# Nanobody substitutions against an archaeal UPF0033 protein

The site posed a problem of mixed chemistry: aromatic and aliphatic side chains, which favor burial, lay beside lysines, whose charges need water or a polar partner. It belonged to a UPF0033 domain-containing protein from a Candidatus Bathyarchaeota archaeon, and the binder was a 126-residue nanobody.

Target sequence: MSIKFEKIGEGHFLLEILGYTCPYPTLYTVKTLSKLSSGDLLEVVTDSRPSCETIPQTVEKKGYKVLGVTQIGKALWKMTIKI

Starting nanobody: QVQLVESGGGLVQAGDSLRLSCAASGRTSSIVDMAWFRQAPGKEREFVAAIELIFDITYYADSVRGRFTISKDNAKNTVNLRMNSLKSEDTAIYYCAAARKPLLDDDITESQFNYWGQGTQVTVSS

The target presented Tyr24, Leu27, Tyr28, Lys31, Thr32 and Lys35 on helix, Ser2, Ile3 and Phe5 on strand, and Met1 and Tyr20 on loops. Numbering was sequential along each chain and followed no antibody scheme. All structures and binding effects were computed, and none was measured. Each step made substitutions in the best nanobody so far, termed the baseline, and was compared with it.

## Step 1

Phe55Trp/Lys101Phe replaced a CDR2 ring packed against target Phe5, Tyr28 and Thr32, and a CDR3 lysine resting on target Tyr24. Predicted affinity was about level, and the baseline stood. Trp55 lay against target Lys31, Thr32 and Lys35, while Phe101 reached Met1, Tyr20 and Tyr24. The gains may have offset the aromatic contacts lost at position 55.

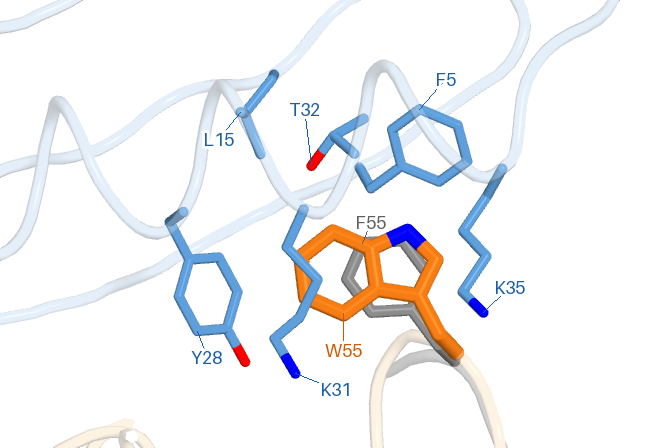
Phe55Trp near target Phe5, Tyr28, Lys31, Thr32 and Lys35, with the old side chain gray, the new one orange and target residues blue. Here and below, any dashes link polar atoms that lie close in one sampled model; a bond that most other predictions lack is treated as absent in the text.

## Step 2

Lys101Arg/Pro102Ala/Leu103Asn altered three consecutive CDR3 residues. Lys101 had touched target Tyr24, Pro102 had nestled among Ile3, Tyr24 and Tyr28, and the Leu103 backbone had hydrogen-bonded to Lys31. The variant ranked worse and could not be placed reliably on the target. Reduced hydrophobic surface was one possible cause.

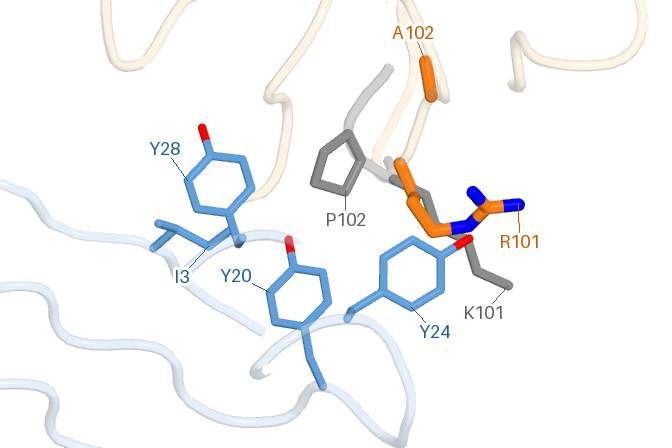
Pro102Ala and Lys101Arg, overlaid on the baseline pose, near target Ile3, Tyr20, Tyr24 and Tyr28.

## Step 3

Ser29Asp/Pro102Asp/Leu104Ser changed a CDR1 serine grazing target Met1, the same proline, and a CDR3 leucine covering target Tyr24 and Leu27. Computed binding went down, and the binding mode was uncertain. A carboxylate and a hydroxyl probably made poor partners for this largely nonpolar patch.

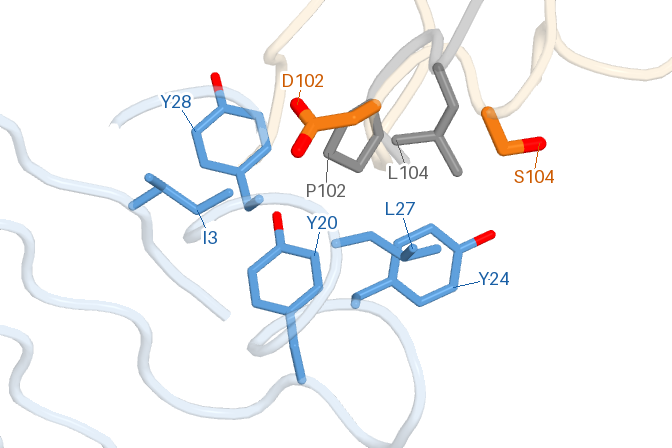
Pro102Asp and Leu104Ser, overlaid on the baseline pose, near target Ile3, Tyr24, Leu27 and Tyr28.

## Step 4

Glu52Pro/Lys101Asn removed a CDR2 salt bridge to target Lys31 and shortened the side chain on target Tyr24. The pair underperformed in silico, with no dependable pose. Lost charge pairing, backbone strain from proline or reduced packing could each have contributed.

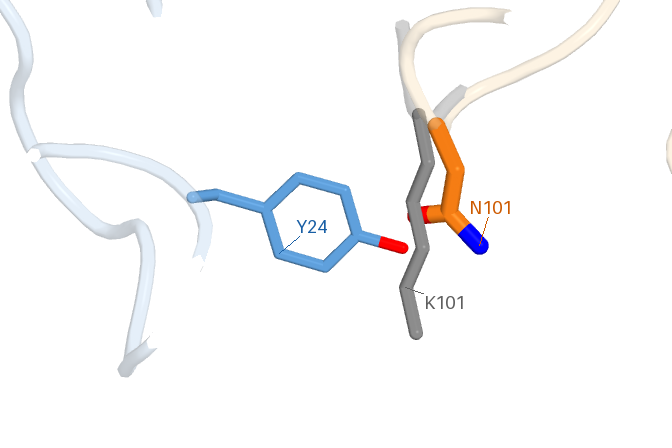
Lys101Asn, overlaid on the baseline pose, beside target Tyr24.

## Step 5

Pro102Gly/Leu103Asp exchanged the proline contacting target Ile3, Tyr24 and Tyr28, and the leucine whose backbone bonded to target Lys31. Predicted affinity was lower. No orientation emerged with confidence, so the effects of added flexibility and added charge remained unresolved.

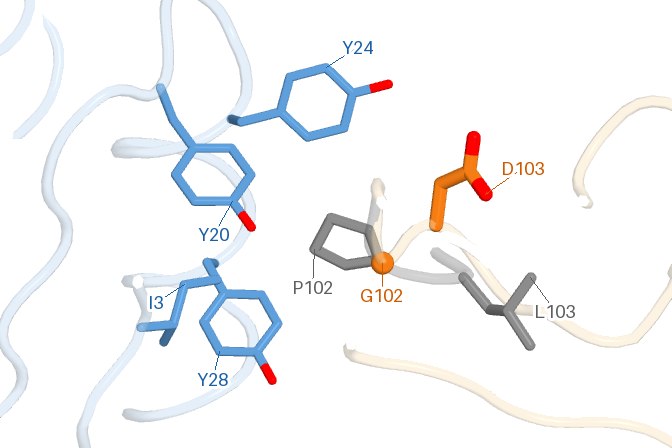
Pro102Gly and Leu103Asp, overlaid on the baseline pose, near target Ile3, Tyr24 and Tyr28.

## Step 6

Phe55Thr/Pro102Tyr replaced both rings that had packed on target Tyr28, one also touching Phe5 and Thr32, the other Ile3 and Tyr24. The result was inferior by the score, and its placement was unreliable. Threonine may have been too small to cover the phenylalanine's surface, though neither substitution was isolated.

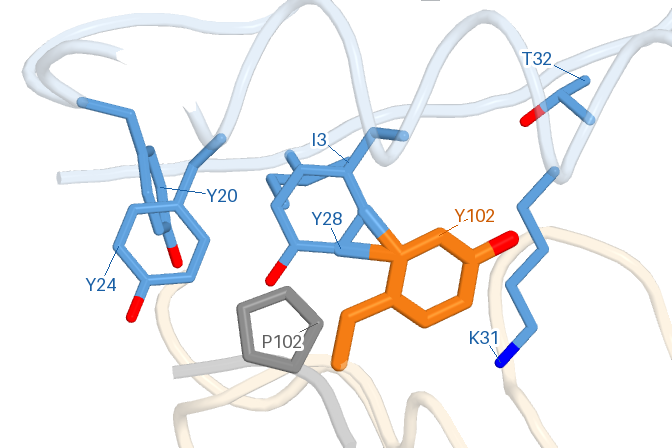
Pro102Tyr among target Ile3, Tyr24, Tyr28 and Lys31.

## Step 7

Phe55Trp/Ile57Asp acted on CDR2, where Phe55 had contacted target Phe5, Tyr28 and Thr32, and Ile57 had leaned on target Lys35. Computed binding went up, and this became the baseline.

Trp55 packed against target Ile3, Tyr28, Lys31 and Lys35 and hydrogen-bonded to Thr32. Asp57 formed salt bridges with both lysines, while binder Ile54 lost contact with target Tyr28. The indole plausibly covered the lysines' hydrocarbon stems while the carboxylate paired with their charged tips. Trp55 had brought no net gain alongside Phe101 in step 1, which suggested a role for Asp57 or for the combination.

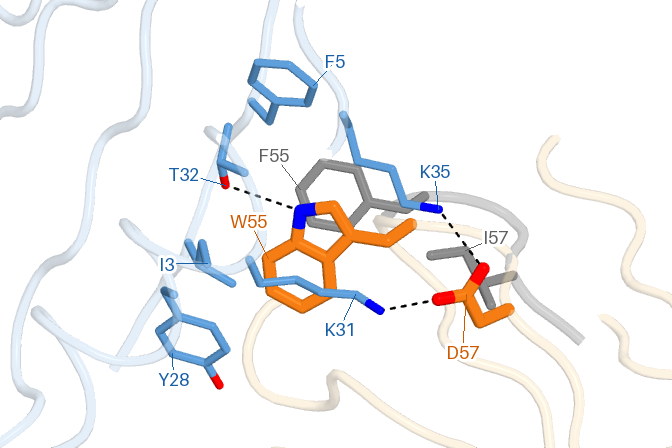
Phe55Trp and Ile57Asp with target Ile3, Tyr28, Lys31, Thr32 and Lys35.

## Step 8

Lys101Phe/Pro102Tyr/Asp105Ser changed CDR3. Lys101 had rested on target Tyr24, Pro102 had touched Tyr24 and Tyr28, and Asp105 had no lasting partner. The variant outperformed the baseline in silico, and all three substitutions were carried forward.

Phe101 packed against target Tyr20 and Tyr24. Tyr102 lay on target Tyr28 and Lys31 and made a backbone hydrogen bond to Tyr28. Ser105 stayed free of steady contacts, and binder Ser30 gained one with target Met1. Aromatic packing and the new bond probably helped. Tyr102 had also appeared in step 6, so its value seemed to depend on the accompanying residues.

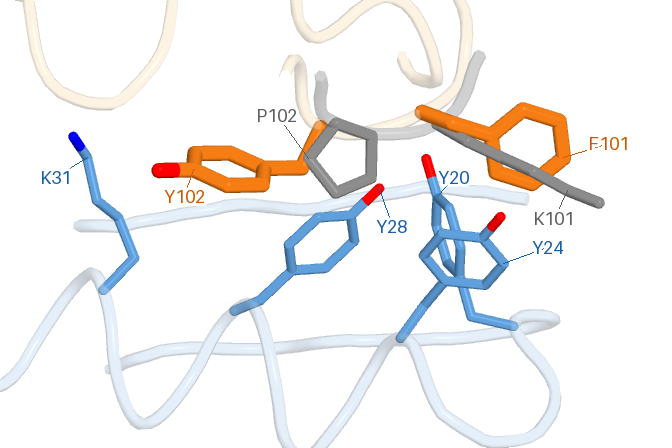
Pro102Tyr and Lys101Phe with target Tyr20, Tyr24, Tyr28 and Lys31.

## Step 9

Trp55Phe/Thr109Ser replaced the indole spanning target Ile3, Tyr28, Lys31, Thr32 and Lys35, and a CDR3 threonine without steady target contact. Predicted affinity was far lower. Phe55 touched only target Phe5, Thr32 and Lys35 and could not hydrogen-bond to Thr32. Since Ser109 also made no steady contact, the smaller ring was the likelier cause.

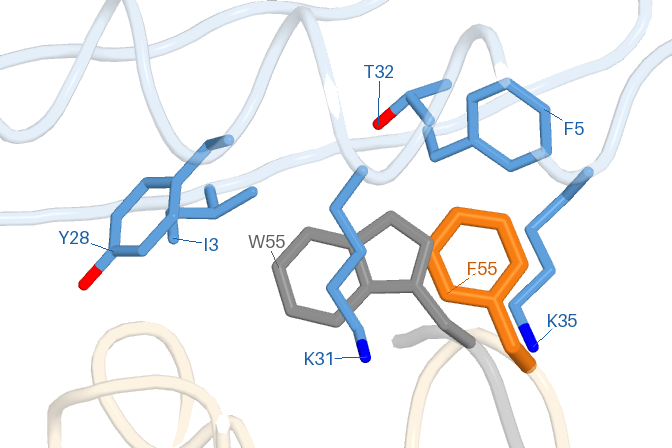
Trp55Phe near target Phe5, Tyr28, Lys31, Thr32 and Lys35.

## Step 10

Ser29Asp/Asp57Thr altered a serine brushing target Met1, Ser2 and Ile3, and the aspartate bridging target Lys31 and Lys35. This design ranked far worse and lacked a trustworthy pose. Neutral threonine could not form salt bridges, a plausible reason, although Asp29 may have contributed.

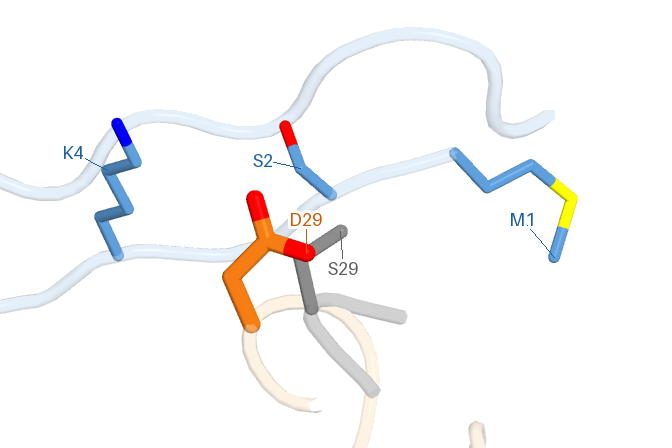
Ser29Asp beside target Met1, Ser2 and Lys4.

## Step 11

Ser29Asp/Ser30Pro/Arg100Pro changed the same peripheral serine, its CDR1 neighbor and a CDR3 arginine. Ser30 and Arg100 had each touched target Met1 and made a backbone hydrogen bond to Tyr20. Computed binding fell.

The nanobody shifted. Asp29 skimmed target Met1, Pro30 packed on Tyr20 and Tyr24, and the Pro100 backbone bonded to Tyr28. Both bonds to Tyr20 disappeared, as did Trp55's packing on target Ile3 and Tyr28. New contacts, including a salt bridge from Glu52 to target Lys35, apparently did not compensate.

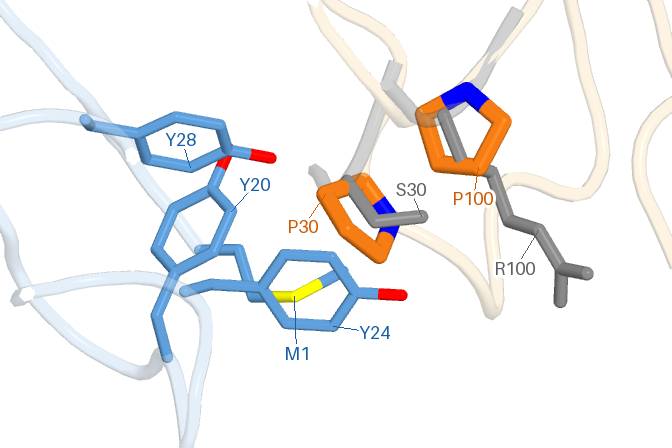
Ser30Pro and Arg100Pro near target Met1, Tyr20, Tyr24 and Tyr28, with the old binder overlaid on the new pose.

## Step 12

Tyr102Pro/Leu103Phe replaced the tyrosine packed on target Tyr28 and Lys31, and a leucine that by then had no steady partner. The variant was far inferior by the score. Pro102 touched target Tyr24 and Tyr28 but lacked the backbone bond to Tyr28, and Phe103 found no stable contact. Proline has no amide hydrogen and restricts the backbone, either of which could have cost that bond.

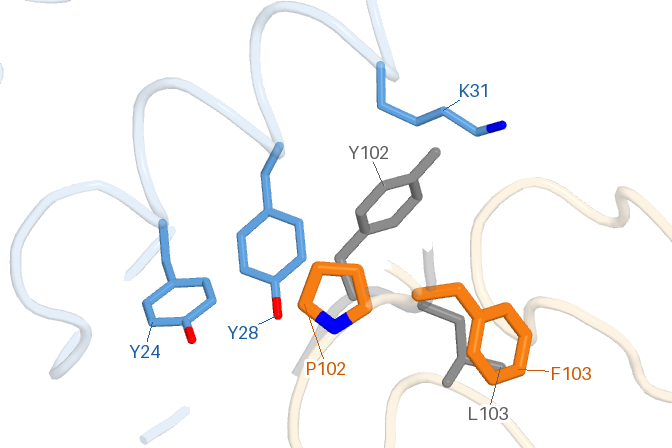
Tyr102Pro and Leu103Phe near target Tyr24, Tyr28 and Lys31.

## Step 13

Ser29Tyr/Tyr102Trp enlarged the serine near target Met1, Ser2 and Ile3, and the ring on target Tyr28 and Lys31. The design underperformed in silico. Tyr29 made only glancing contact, while Trp102 kept the tyrosine's interactions and added target Ile3. Binder Trp55 traded packing on target Ile3 and Tyr28 for Phe5 and Thr32, suggesting that the two indoles competed for space.

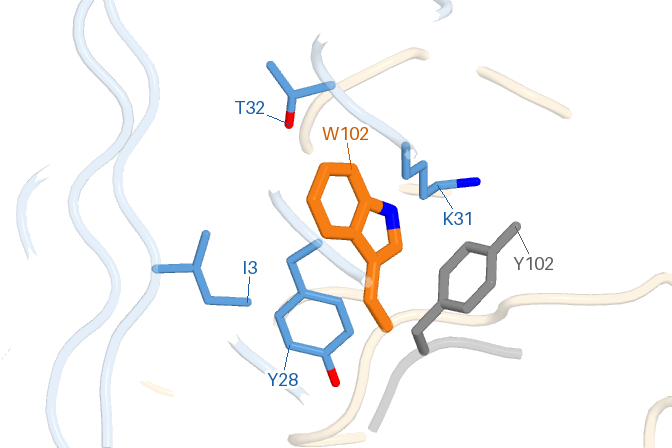
Tyr102Trp with target Ile3, Tyr28, Lys31 and Thr32.

## Step 14

Ser30Glu/Ile54Thr changed the serine engaging target Met1 and Tyr20, and a CDR2 isoleucine packed on target Ile3 and Phe5. Computed binding went down sharply, and no pose was well supported. A smaller, polar residue probably suited the hydrophobic strand poorly, but the glutamate could also have been responsible.

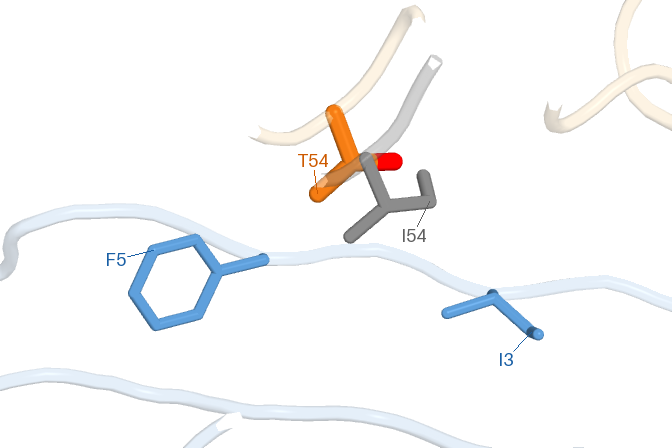
Ile54Thr beside target Ile3 and Phe5.

## Step 15

Arg100Gly/Tyr102Gly removed side chains that had packed on target Met1 and on target Tyr28 and Lys31, respectively. Predicted affinity was higher, and both glycines entered the baseline.

Gly100 kept the backbone hydrogen bond to target Tyr20, and Gly102 the one to Tyr28. Trp55 gained target Phe5, and Leu103 now packed on target Lys31. The backbone at these positions apparently mattered more than the side chains, whose removal may have let neighbors settle closer. In step 5, Gly102 had come with Asp103 and without Trp55, Asp57 or Phe101, which could explain the contrast.

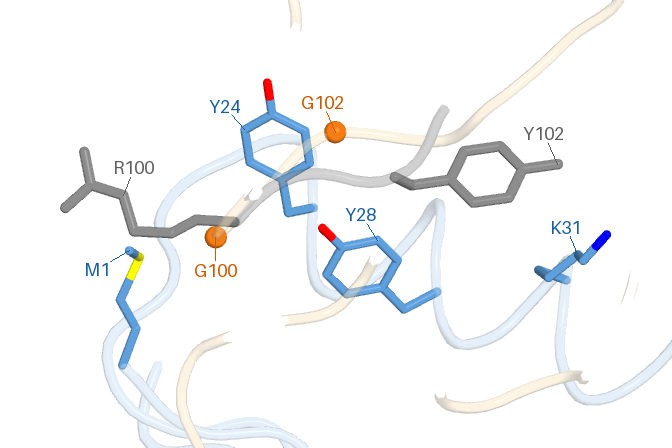
Tyr102Gly and Arg100Gly near target Met1, Tyr24, Tyr28 and Lys31.

## Step 16

Glu52Gln/Ile54Leu/Gly100Phe altered the glutamate paired with target Lys31, the isoleucine on target Ile3 and Phe5, and the glycine bonded to target Tyr20. The variant ranked worse. Gln52 made a hydrogen bond in place of the salt bridge, Leu54 added target Lys4, and Phe100 added Met1, while Trp55 lost target Ile3. The lost charge pairing may have outweighed the extra packing.

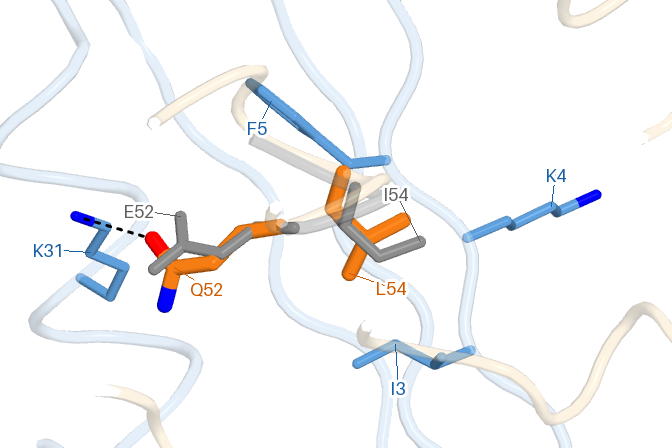
Ile54Leu and Glu52Gln with target Ile3, Lys4, Phe5 and Lys31.

## Step 17

Trp55Phe/Asp57Ile restored the starting residues where the indole had spanned the target's strand and helix and the aspartate had bridged Lys31 and Lys35. Predicted affinity was much lower, and the pose became uncertain. The remodelled CDR3 thus appeared to depend on this CDR2 pair.

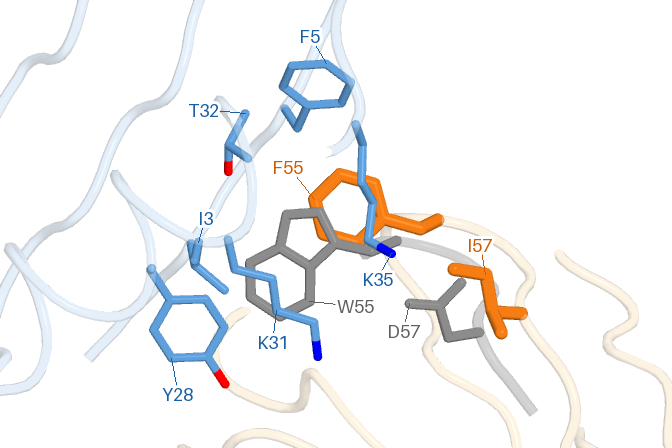
Trp55Phe and Asp57Ile near target Ile3, Phe5, Tyr28, Lys31, Thr32 and Lys35.

## Final design and requirements of the site

The step 15 design was the best overall, ranking far better than the start, with a confidently predicted interface. It carried Phe55Trp/Ile57Asp/Arg100Gly/Lys101Phe/Pro102Gly/Asp105Ser.

Final nanobody: QVQLVESGGGLVQAGDSLRLSCAASGRTSSIVDMAWFRQAPGKEREFVAAIELIWDDTYYADSVRGRFTISKDNAKNTVNLRMNSLKSEDTAIYYCAAAGFGLLSDDITESQFNYWGQGTQVTVSS

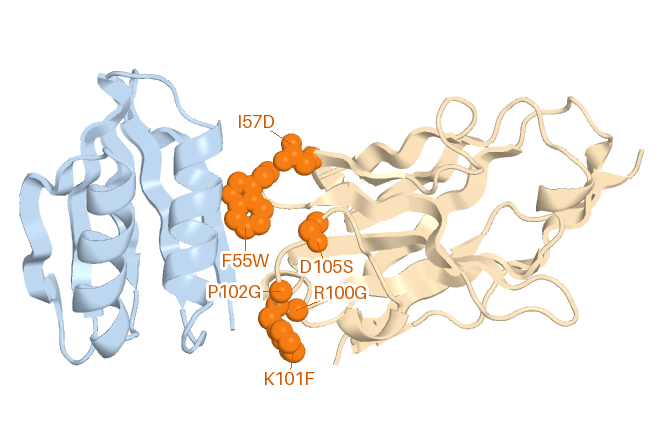
The final complex, with the target pale blue, the binder pale orange and side chains differing from the start as orange spheres.

The predictions favored a CDR2 with carboxylates at 52 and 57 for target Lys31 and Lys35, isoleucine at 54 for Ile3 and Phe5, and tryptophan at 55 to span strand and helix and bond to Thr32. In CDR3 they favored phenylalanine at 101 on target Tyr24, leucine at 103 on Lys31, and glycines at 100 and 102 whose backbones bonded to Tyr20 and Tyr28.

They disfavored designs that neutralized either carboxylate, shrank the ring at 55 or put polar residues on the hydrophobic patches. Once CDR2 carried Trp55 and Asp57, designs with proline or tryptophan introduced at 102 also fared worse. Because substitutions always came in groups, these preferences for individual positions remained inferences.